User: The target is a DUF3558 domain-containing protein from a Chloroflexota bacterium, possibly just one domain of it. Where does this 93-residue minibinder sit on it?

Target: MTRRRGGRYLPAFLLTVALAGCDSSAPSDANSVAVQAPASVPASACPGAQGYQHANLGYRVCYPRGWVSRDYTAEPGAGGALSVVAFGPAGLPQHVPAATDFEPPLAIRVFAGPKAALEASIAQGNSVTGITVAGEAADRVAVTQEGPAAGELIVILEHDGDTFEIEKGPGTSRQSEFQALLTSFTFAQPAS

Starting binder: MDKGEVRRAVGLIKIFLEYYAPEVKKEDKEEIIKELEKIKKVDIEEVEEKFDEVFKKLKEVGMSKETLKKLAQFVEDFGMDDEFVDLILKVLK

A model of the two together, with the target as the first chain:
């Protein structure tokens, strides 16, 4: 059995052809003009609203028509989060101001690790209710104590070893927008 | 207004001045931001009067009626109540 290598060695010939076709994605030129579009959220997924999908963390939400999304992950105050994405009316600033007084109307923060430590800190002195989000157990924290955070809502769930905080900023407004975003929150199906 | 609402209002006005009020000189913006920070420390009974003084000052330093309307819409969009929005709109009259 002297043919353990299958006779003719033309694999370099095929590899050379493959290297000559290293046009790795002719679409890469199209990518140079694309704004970082959220992973093609189809319009039907968010009827009457806009879709946001986080490609790396695998979540999707719907947020109000006419609003914008801002990625604040690299901004001051992200606090070691894997991601900070905010949603608000068209005036939502592109960058977080230097002052610490800014709170977006809605935000999703994602942290590595289990929720227990984050939740213990957030829930102290506040109202906590168990709910279901994206088919998973979650805790809803309502800040009822007077102060700058009064009226804040924080929904906390753990998914795939990460902690997701879905937040409404302080005050009494934006309750219905928060609830709609929360109801629409889902994880993208992994490739089966 | 409570102290939390004062902080939110100050923050929103600072953002608006920084990004959405180009007709106001930088020096005037800086002066007004200092006045806004002082409001956070004023007794709650005086807060409304102090904000009224700031909104009048914005008009004096060249903020147009159109930009003041945009400021009113901005703070309303970002959650300030009708009473606060009315303080801004009052200066237009």
């Amino acid at each position: 059995m002297t043919r353990r290598r299958g006779g003719r060695y033309l694999p370099a010939f095929l590899l050379t052809v493959a290297l000559a076709g290293c046009d790795s994605s002719a679409p890469s030129d199209a990518n140079s003009v694309a704004v970082q579009a959220p992973a093609s959220v189809p319009a039907s997924a968010c009827p009457g609203a806009q879709g946001y999908q986080h490609a790396n963390l695998g979540y999707r939400v719907c947020y109000p028509r006419g609003w914008v999304s801002r990625d604040y992950t690299a901004e001051p105050g992200a606090g070691g989060a894997l991601s900070v994405v905010a949603f608000g009316p068209a005036g939502l600033p592109q960058h977080v101001p230097a002052a610490t007084d800014f709170e977006p109307p809605l935000a999703i923060r994602v942290f590595a690790g289990p929720k227990a430590a984050l939740e213990a800190s957030i829930a102290q002195g506040n109202s906590v209710t168990g709910i279901t989000v994206a088919g998973e157990a979650a805790d809803r924290v309502a800040v009822t104590q007077e102060g700058p955070a009064a009226g804040e809502l924080i929904v906390i769930l753990e998914h795939d070893g990460d902690t997701f905080e879905i937040e409404k900023g302080p005050g009494t407004s934006r309750q219905s927008e928060f609830q709609a975003l929360l109801t629409s929150f889902t994880f993208a199906q992994p490739a089966s | 207004m409570d102290k939390g609402e004062v902080r939110r209002a100050v923050g929103l006005i600072k953002i608006f001045l920084e990004y959405y009020a180009p007709e106001v000189k930088k020096e005037d913006k800086e002066e007004i931001i200092k006045e806004l920070e002082k409001i956070k420390k004023v007794d709650i009974e005086e807060v409304e009067e102090k904000f009224d003084e700031v909104f009048k000052k914005l008009k004096e330093v060249g903020m147009s009626k159109e930009t003041l309307k945009k400021l009113a819409q901005f703070v309303e969009d970002f959650g300030m109540d009708d009473e606060f929005v009315d303080l801004i709109l009052k200066v237009l009259k």

Advisor: It covers proline-rich target loops, mainly Pro89 to Pro105, with edges near Pro148 and Pro170 to Arg174. Binder helices 1 and 4 supply most contacts. All structures and binding outcomes here are computed predictions, not laboratory measurements.

User: What does L12Y do in binder helix 1?

Advisor: Leu12 has no consistent target contact. The variant is a better predicted binder and becomes the best design so far. Tyr12 makes no consistent contact either, so the contacts leave the gain unexplained.

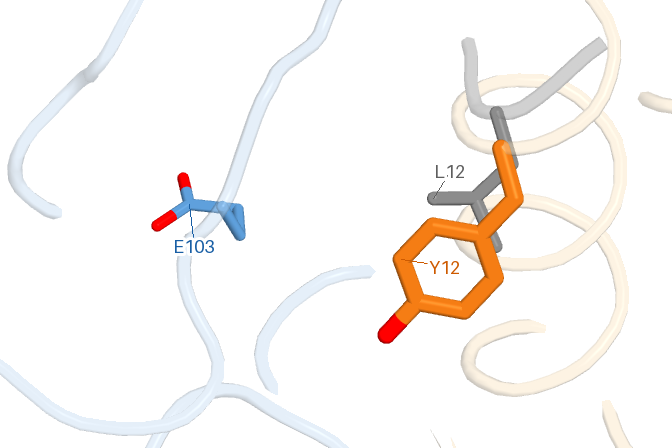
L12Y near target Glu103, with the old side chain gray, the new one orange and target residues blue. Only one of the repeated predictions is pictured each time, with dashes for its possible hydrogen bonds; a bond that most other predictions lack is treated as absent in the text.

User: With Tyr12 kept, what about D77N in helix 4?

Advisor: Asp77 rests against target Pro89, and its backbone hydrogen-bonds to target Arg174. The variant is inferior by the score and is dropped. It cannot be placed reliably. Asparagine is similar in size but neutral, so negative charge near Arg174 may matter.

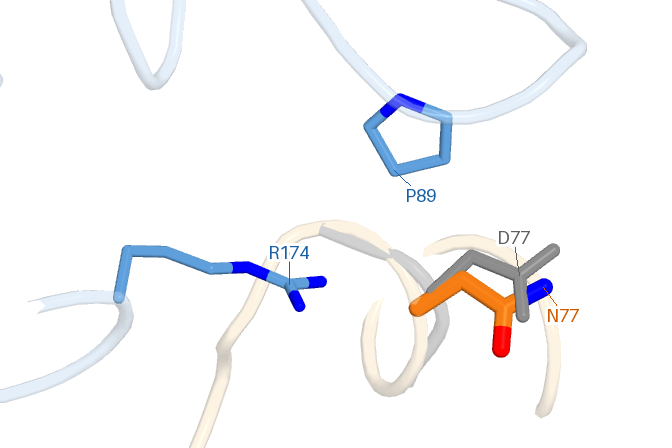
D77N beside target Pro89 and Arg174.

User: And F78Y, next door?

Advisor: Phe78 nestles among target Pro89, Gly91, Leu92 and Pro105. Tyrosine makes a far poorer predicted binder, so Phe78 stays. The binding arrangement is uncertain, but this largely nonpolar patch may have no room or partner for a hydroxyl.

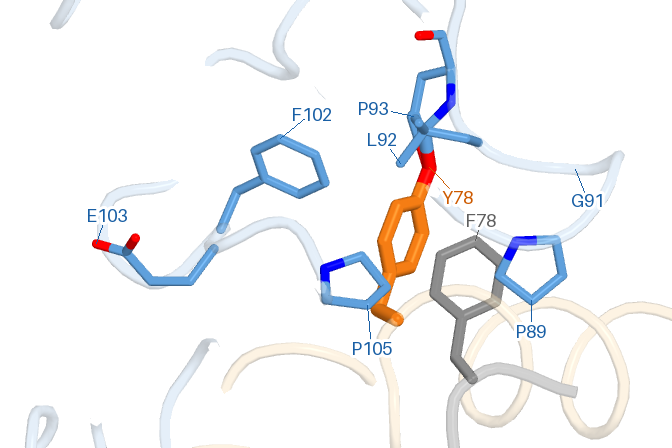
F78Y among target residues including Pro89, Gly91, Leu92 and Pro105.

User: How does D77E fare?

Advisor: It lengthens the aspartate that meets target Pro89 and Arg174. The variant is about level by the score and is not kept. Glu77 preserves both contacts, while binder Lys3 gains contact with target Gly147 and binder Lys14 hydrogen-bonds to target Thr100. Charge seems more important than length at position 77.

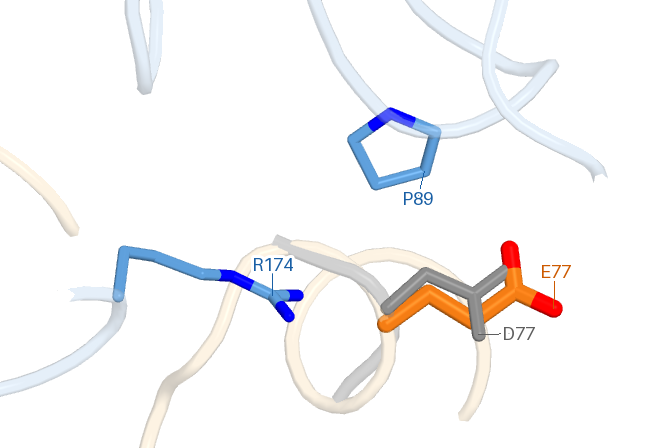
D77E with target Pro89 and Arg174.

User: What happens with V61I/K69E/F78Q?

Advisor: Val61 in helix 3 and Lys69 in helix 4 lack stable target contacts, while Phe78 occupies the patch around target Leu92. This is a far poorer predicted binder and is discarded. No dependable complex emerges. Trading the ring for a polar amide is a plausible cause, though the changes are not separated.

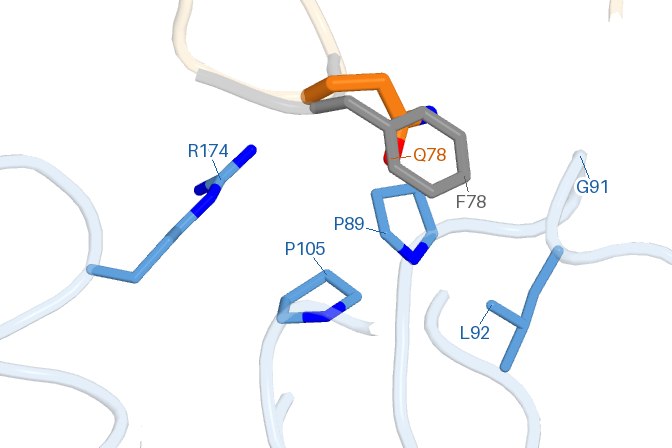
F78Q, overlaid on the earlier design's pose, near target Pro89, Leu92 and Pro105.

User: And G4K/R7L/F78W?

Advisor: In helix 1 of the best design so far, Gly4 grazes target Gly147 and Pro148, and Arg7 leans on Pro148. Phe78 sits in its patch. By the score the variant is far inferior, and it is set aside. Its placement is unclear. Tryptophan may be too bulky, but either helix 1 change could contribute.

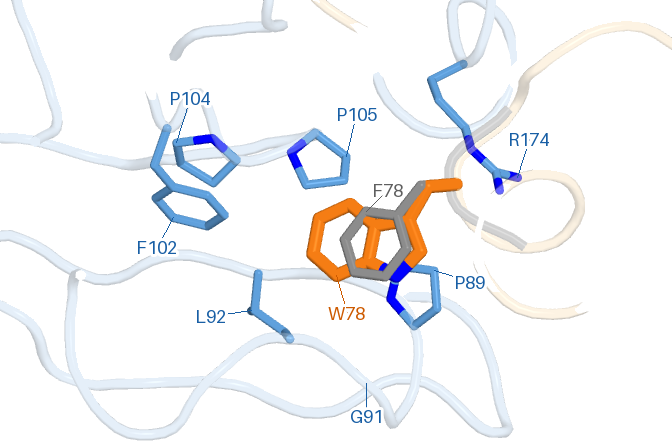
F78W, overlaid on the earlier design's pose, near target Pro89, Leu92, Phe102 and Pro105.

User: What about R8H/K14L/F78V?

Advisor: In helix 1, Arg8 lies against target Pro170 and Lys14 brushes target Ala99 and Asp101, while Phe78 meets the Leu92 patch. The result is a much poorer predicted binder, which is not retained and has no reliable placement. Valine may be too short to replace the ring, though the other changes could share the blame.

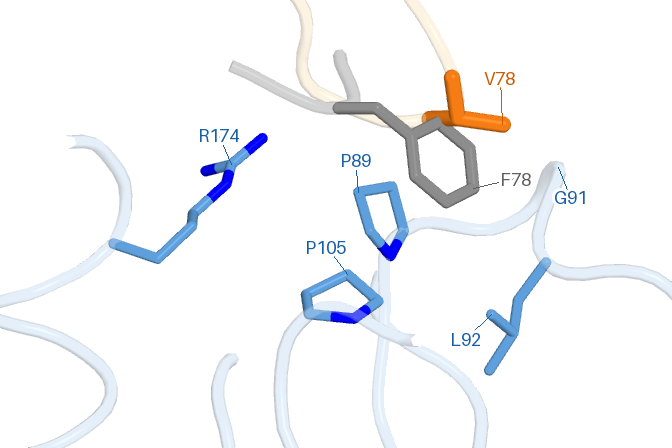
F78V facing target Pro89, Gly91, Leu92 and Pro105.

User: What does E5M do?

Advisor: Glu5 in helix 1 has no lasting target contact. Predicted binding is essentially unchanged, and Glu5 stays. Methionine finds no regular partner either, suggesting that this position adds little to the interface.

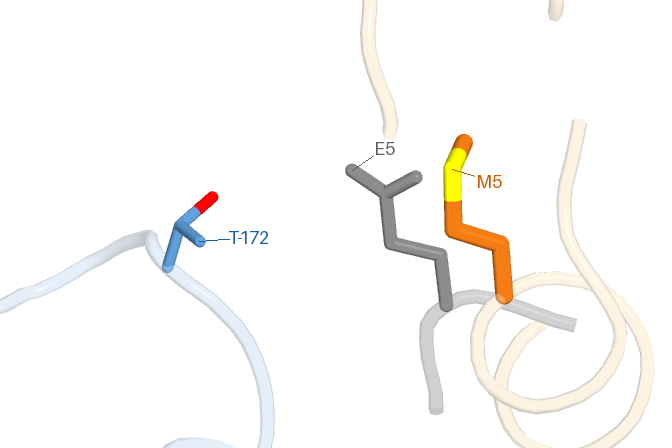
E5M with target Thr172.

User: How about G4I/F74L/F78I?

Advisor: Gly4 skims target Gly147 and Pro148, and both helix 4 rings touch target Gly91, with Phe78 covering the surrounding patch. The variant is far inferior by the score and is dropped. Its position is unresolved. Branched side chains may fail to reproduce the rings' flat packing, and added bulk at position 4 could also interfere.

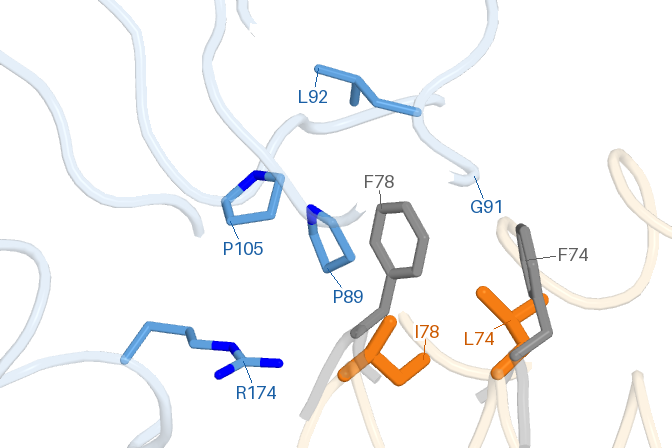
F74L/F78I, overlaid on the earlier design's pose, near target Pro89, Gly91, Leu92 and Pro105.

User: And F78E alone?

Advisor: This replaces the ring lying against target Pro89, Gly91, Leu92 and Pro105. It gives a far poorer predicted binder and is rejected. There is no trustworthy arrangement to inspect, but burying a charge in that nonpolar patch is probably costly.

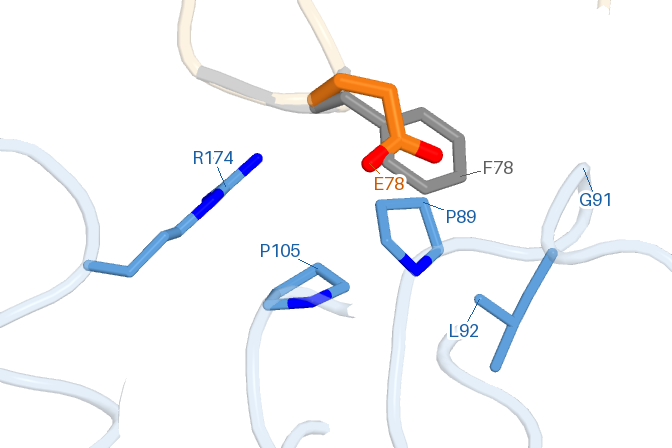
F78E, overlaid on the earlier design's pose, near target Pro89, Leu92 and Pro105.

User: What comes of K3N/K14N/G79Q?

Advisor: Lys3 in helix 1 has no regular partner, Lys14 brushes target Ala99 and Asp101, and loop residue Gly79 grazes target Ser173 and Arg174. The variant is a comparable predicted binder and is not adopted. Asn3 remains unengaged, Asn14 skims target Thr100, and Gln79 settles against Ser173 and Arg174. Binder Tyr12 gains a hydrogen bond to target Glu103's backbone, and binder Glu37 no longer sits near the like-charged target Asp101. These apparent gains bring no clear net benefit.

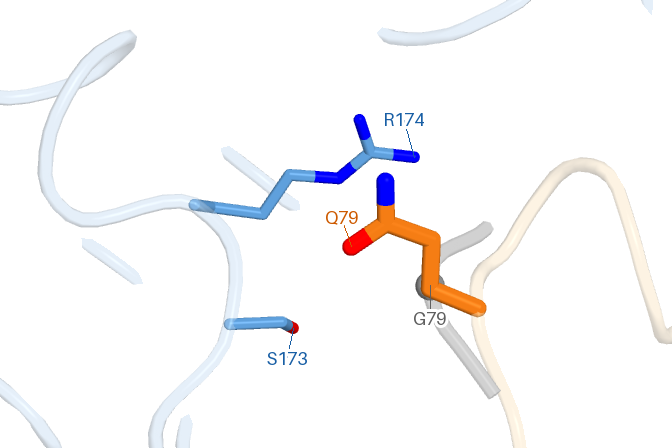
G79Q beside target Ser173 and Arg174.

User: And Y20M/D77E/F78L?

Advisor: Tyr20 in helix 1 hydrogen-bonds to target Gly91's backbone, Asp77 meets target Pro89 and Arg174, and Phe78 fills the adjoining patch. The combination is far inferior by the score and is abandoned. It cannot be positioned with confidence. Since D77E alone is tolerated, suspicion falls on losing Tyr20, Phe78 or both.

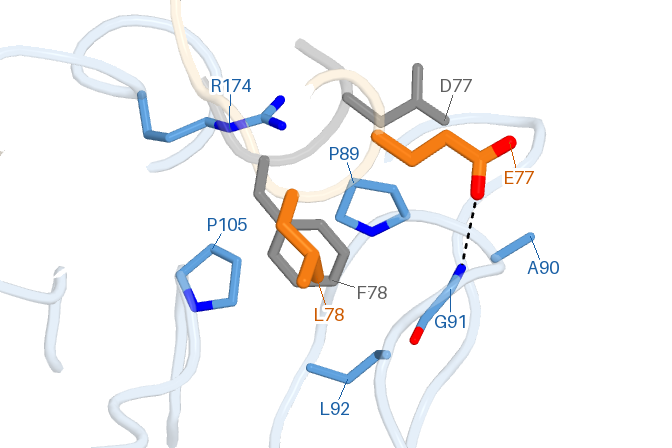
D77E/F78L near target Pro89, Gly91, Leu92, Pro105 and Arg174.

User: What about E5N/F78Y/G79D?

Advisor: Glu5 lacks a stable contact, Phe78 sits against the patch around target Leu92, and Gly79 lightly touches target Ser173 and Arg174. A far poorer predicted binder results, and nothing is carried forward. Its placement is uncertain. F78Y alone causes a large loss, so it could account for this one.

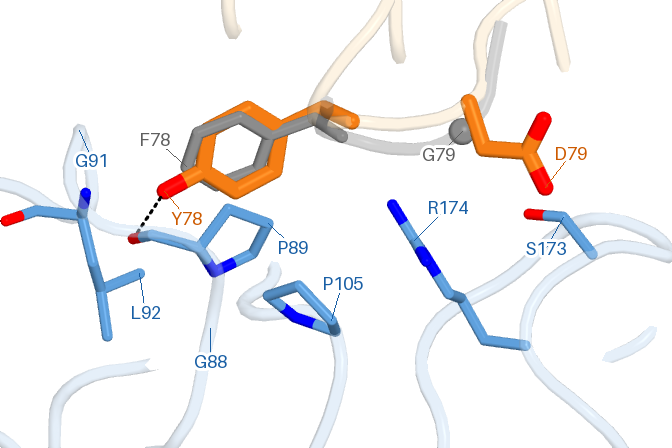
F78Y/G79D near target Pro89, Leu92, Pro105, Ser173 and Arg174.

User: How does E18Y/K69A/V91I do?

Advisor: Glu18 in helix 1 only grazes target Pro97. Lys69 and helix 5's Val91 have no consistent target contacts. This variant is a far better predicted binder and becomes the best design so far.

Tyr18 lies against target Pro97 and Thr100, while Ala69 and Ile91 remain unengaged. The binder shifts, its Lys14 hydrogen-bonding to target Ala99's backbone and its Tyr19 reaching target His95. Aromatic rings pack well against proline, making Tyr18 the likeliest contributor, although no variant isolates it.

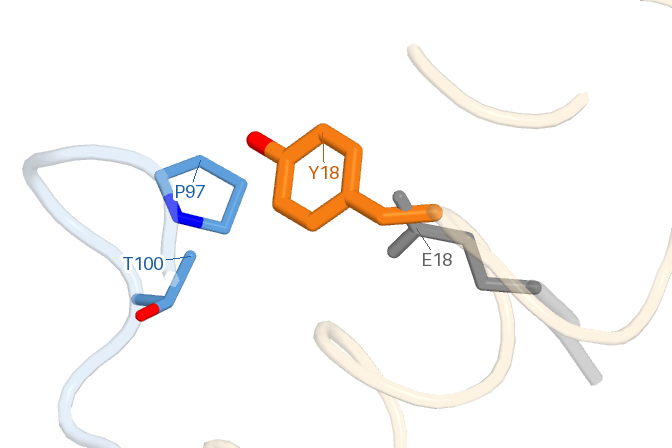
E18Y beside target Pro97 and Thr100.

User: On that design, what does Y19L do?

Advisor: Tyr19 in helix 1 contacts target Pro93, His95 and Pro97 and hydrogen-bonds to the His95 backbone. The variant is far inferior by the score, so Tyr19 stays.

Leucine keeps the prolines but loses His95, and the binder shifts. Its Arg7 switches salt bridges from target Asp101 to Glu103, its Lys3 meets target Gly147, and its Arg8 hydrogen-bonds to target Pro170's backbone. Tyrosine's reach and hydroxyl probably help anchor the helix.

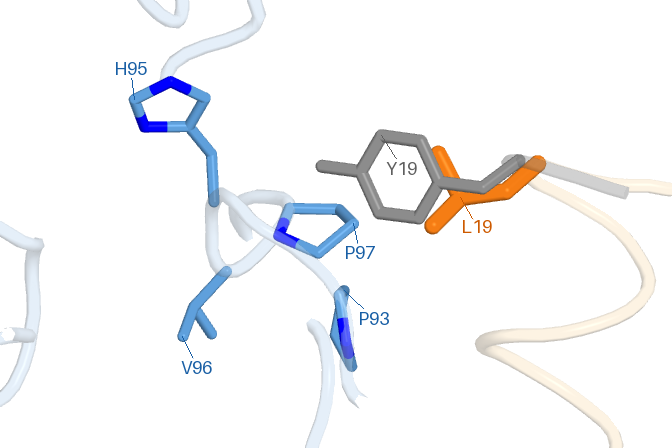
Y19L with target Pro93, His95, Val96 and Pro97.

User: And R7V/K26E/F74Y?

Advisor: Arg7 now touches target Pro148 and Asp101, forming a salt bridge with the latter. Lys26 in helix 2 has no regular target partner, and Phe74 rests on target Gly91. Superior by the score, this variant becomes the best design so far.

Val7 keeps both packing contacts without the salt bridge, and Glu26 remains unengaged. Tyr74 still rests on Gly91 and adds a hydrogen bond to its backbone. That bond may explain the gain, but the three changes are only seen together.

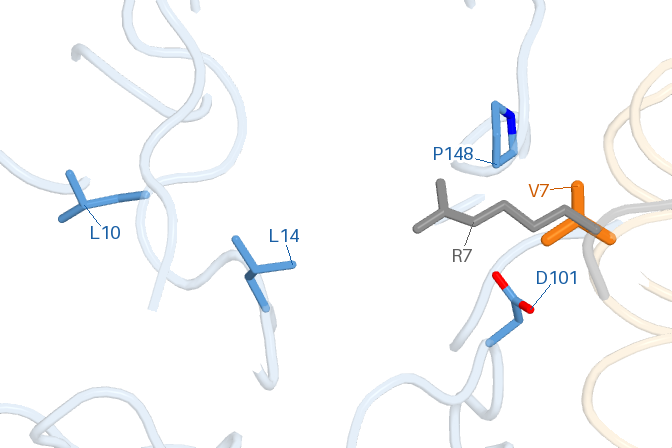
R7V near target Asp101 and Pro148.

User: What happens with R8Y/I15H/Y19H?

Advisor: Along helix 1, Arg8 touches target Pro170, Ile15 meets target Pro93, Thr100 and Phe102, and Tyr19 holds target Pro93, His95 and Pro97. The variant is a much poorer predicted binder and is dropped. No reliable complex is predicted. Histidine may be too polar at position 15 and too short at 19, while Tyr8's part is unknown.

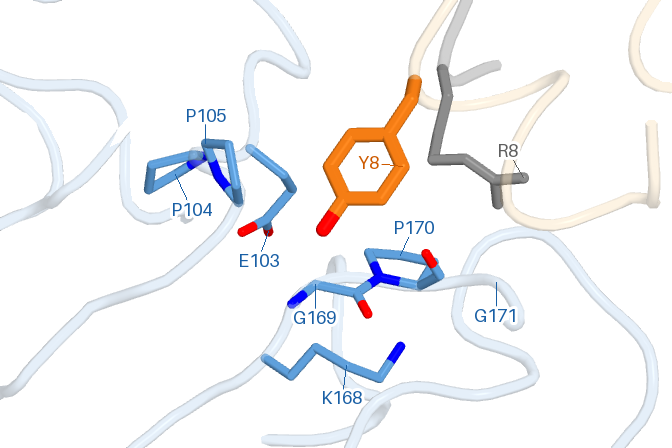
R8Y near target residues including Glu103, Pro104 and Pro170.

User: Which design is best overall?

Advisor: The one carrying R7V/L12Y/E18Y/K26E/K69A/F74Y/V91I, a far better predicted binder than the start, with a confidently modelled interface.

Final binder: MDKGEVVRAVGYIKIFLYYYAPEVKEEDKEEIIKELEKIKKVDIEEVEEKFDEVFKKLKEVGMSKETLAKLAQYVEDFGMDDEFVDLILKILK

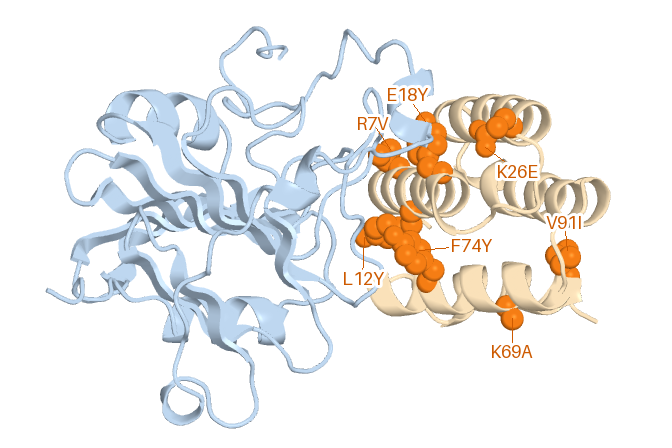
The whole final complex, with the target pale blue, the binder pale orange and side chains that differ from the start as orange spheres.

User: What does this target want from a binder?

Advisor: The predictions favor aromatic and nonpolar side chains against its proline-rich loops, plus hydrogen bonds to their backbone. On binder helix 4, that means Phe78 against target Pro89, Gly91, Leu92, Phe102 and Pro105, with an acidic residue at 77. Binder Tyr74 and Tyr20 both bond to target Gly91's backbone.

Along helix 1, the favored design places Tyr12 and Ile15 against target Phe102, Tyr18 against target Pro97 and Thr100, and Tyr19 across target Pro93, His95 and Pro97. Binder Lys14 and Lys40 pair with target Asp101, while a salt bridge from binder position 7 appears dispensable.

The predictions disfavor neutralizing Asp77 to asparagine, shortening Tyr19 to leucine and, most consistently, replacing Phe78. Tyrosine and glutamate there each cause a large predicted loss alone, and every combination that removes this phenylalanine does too.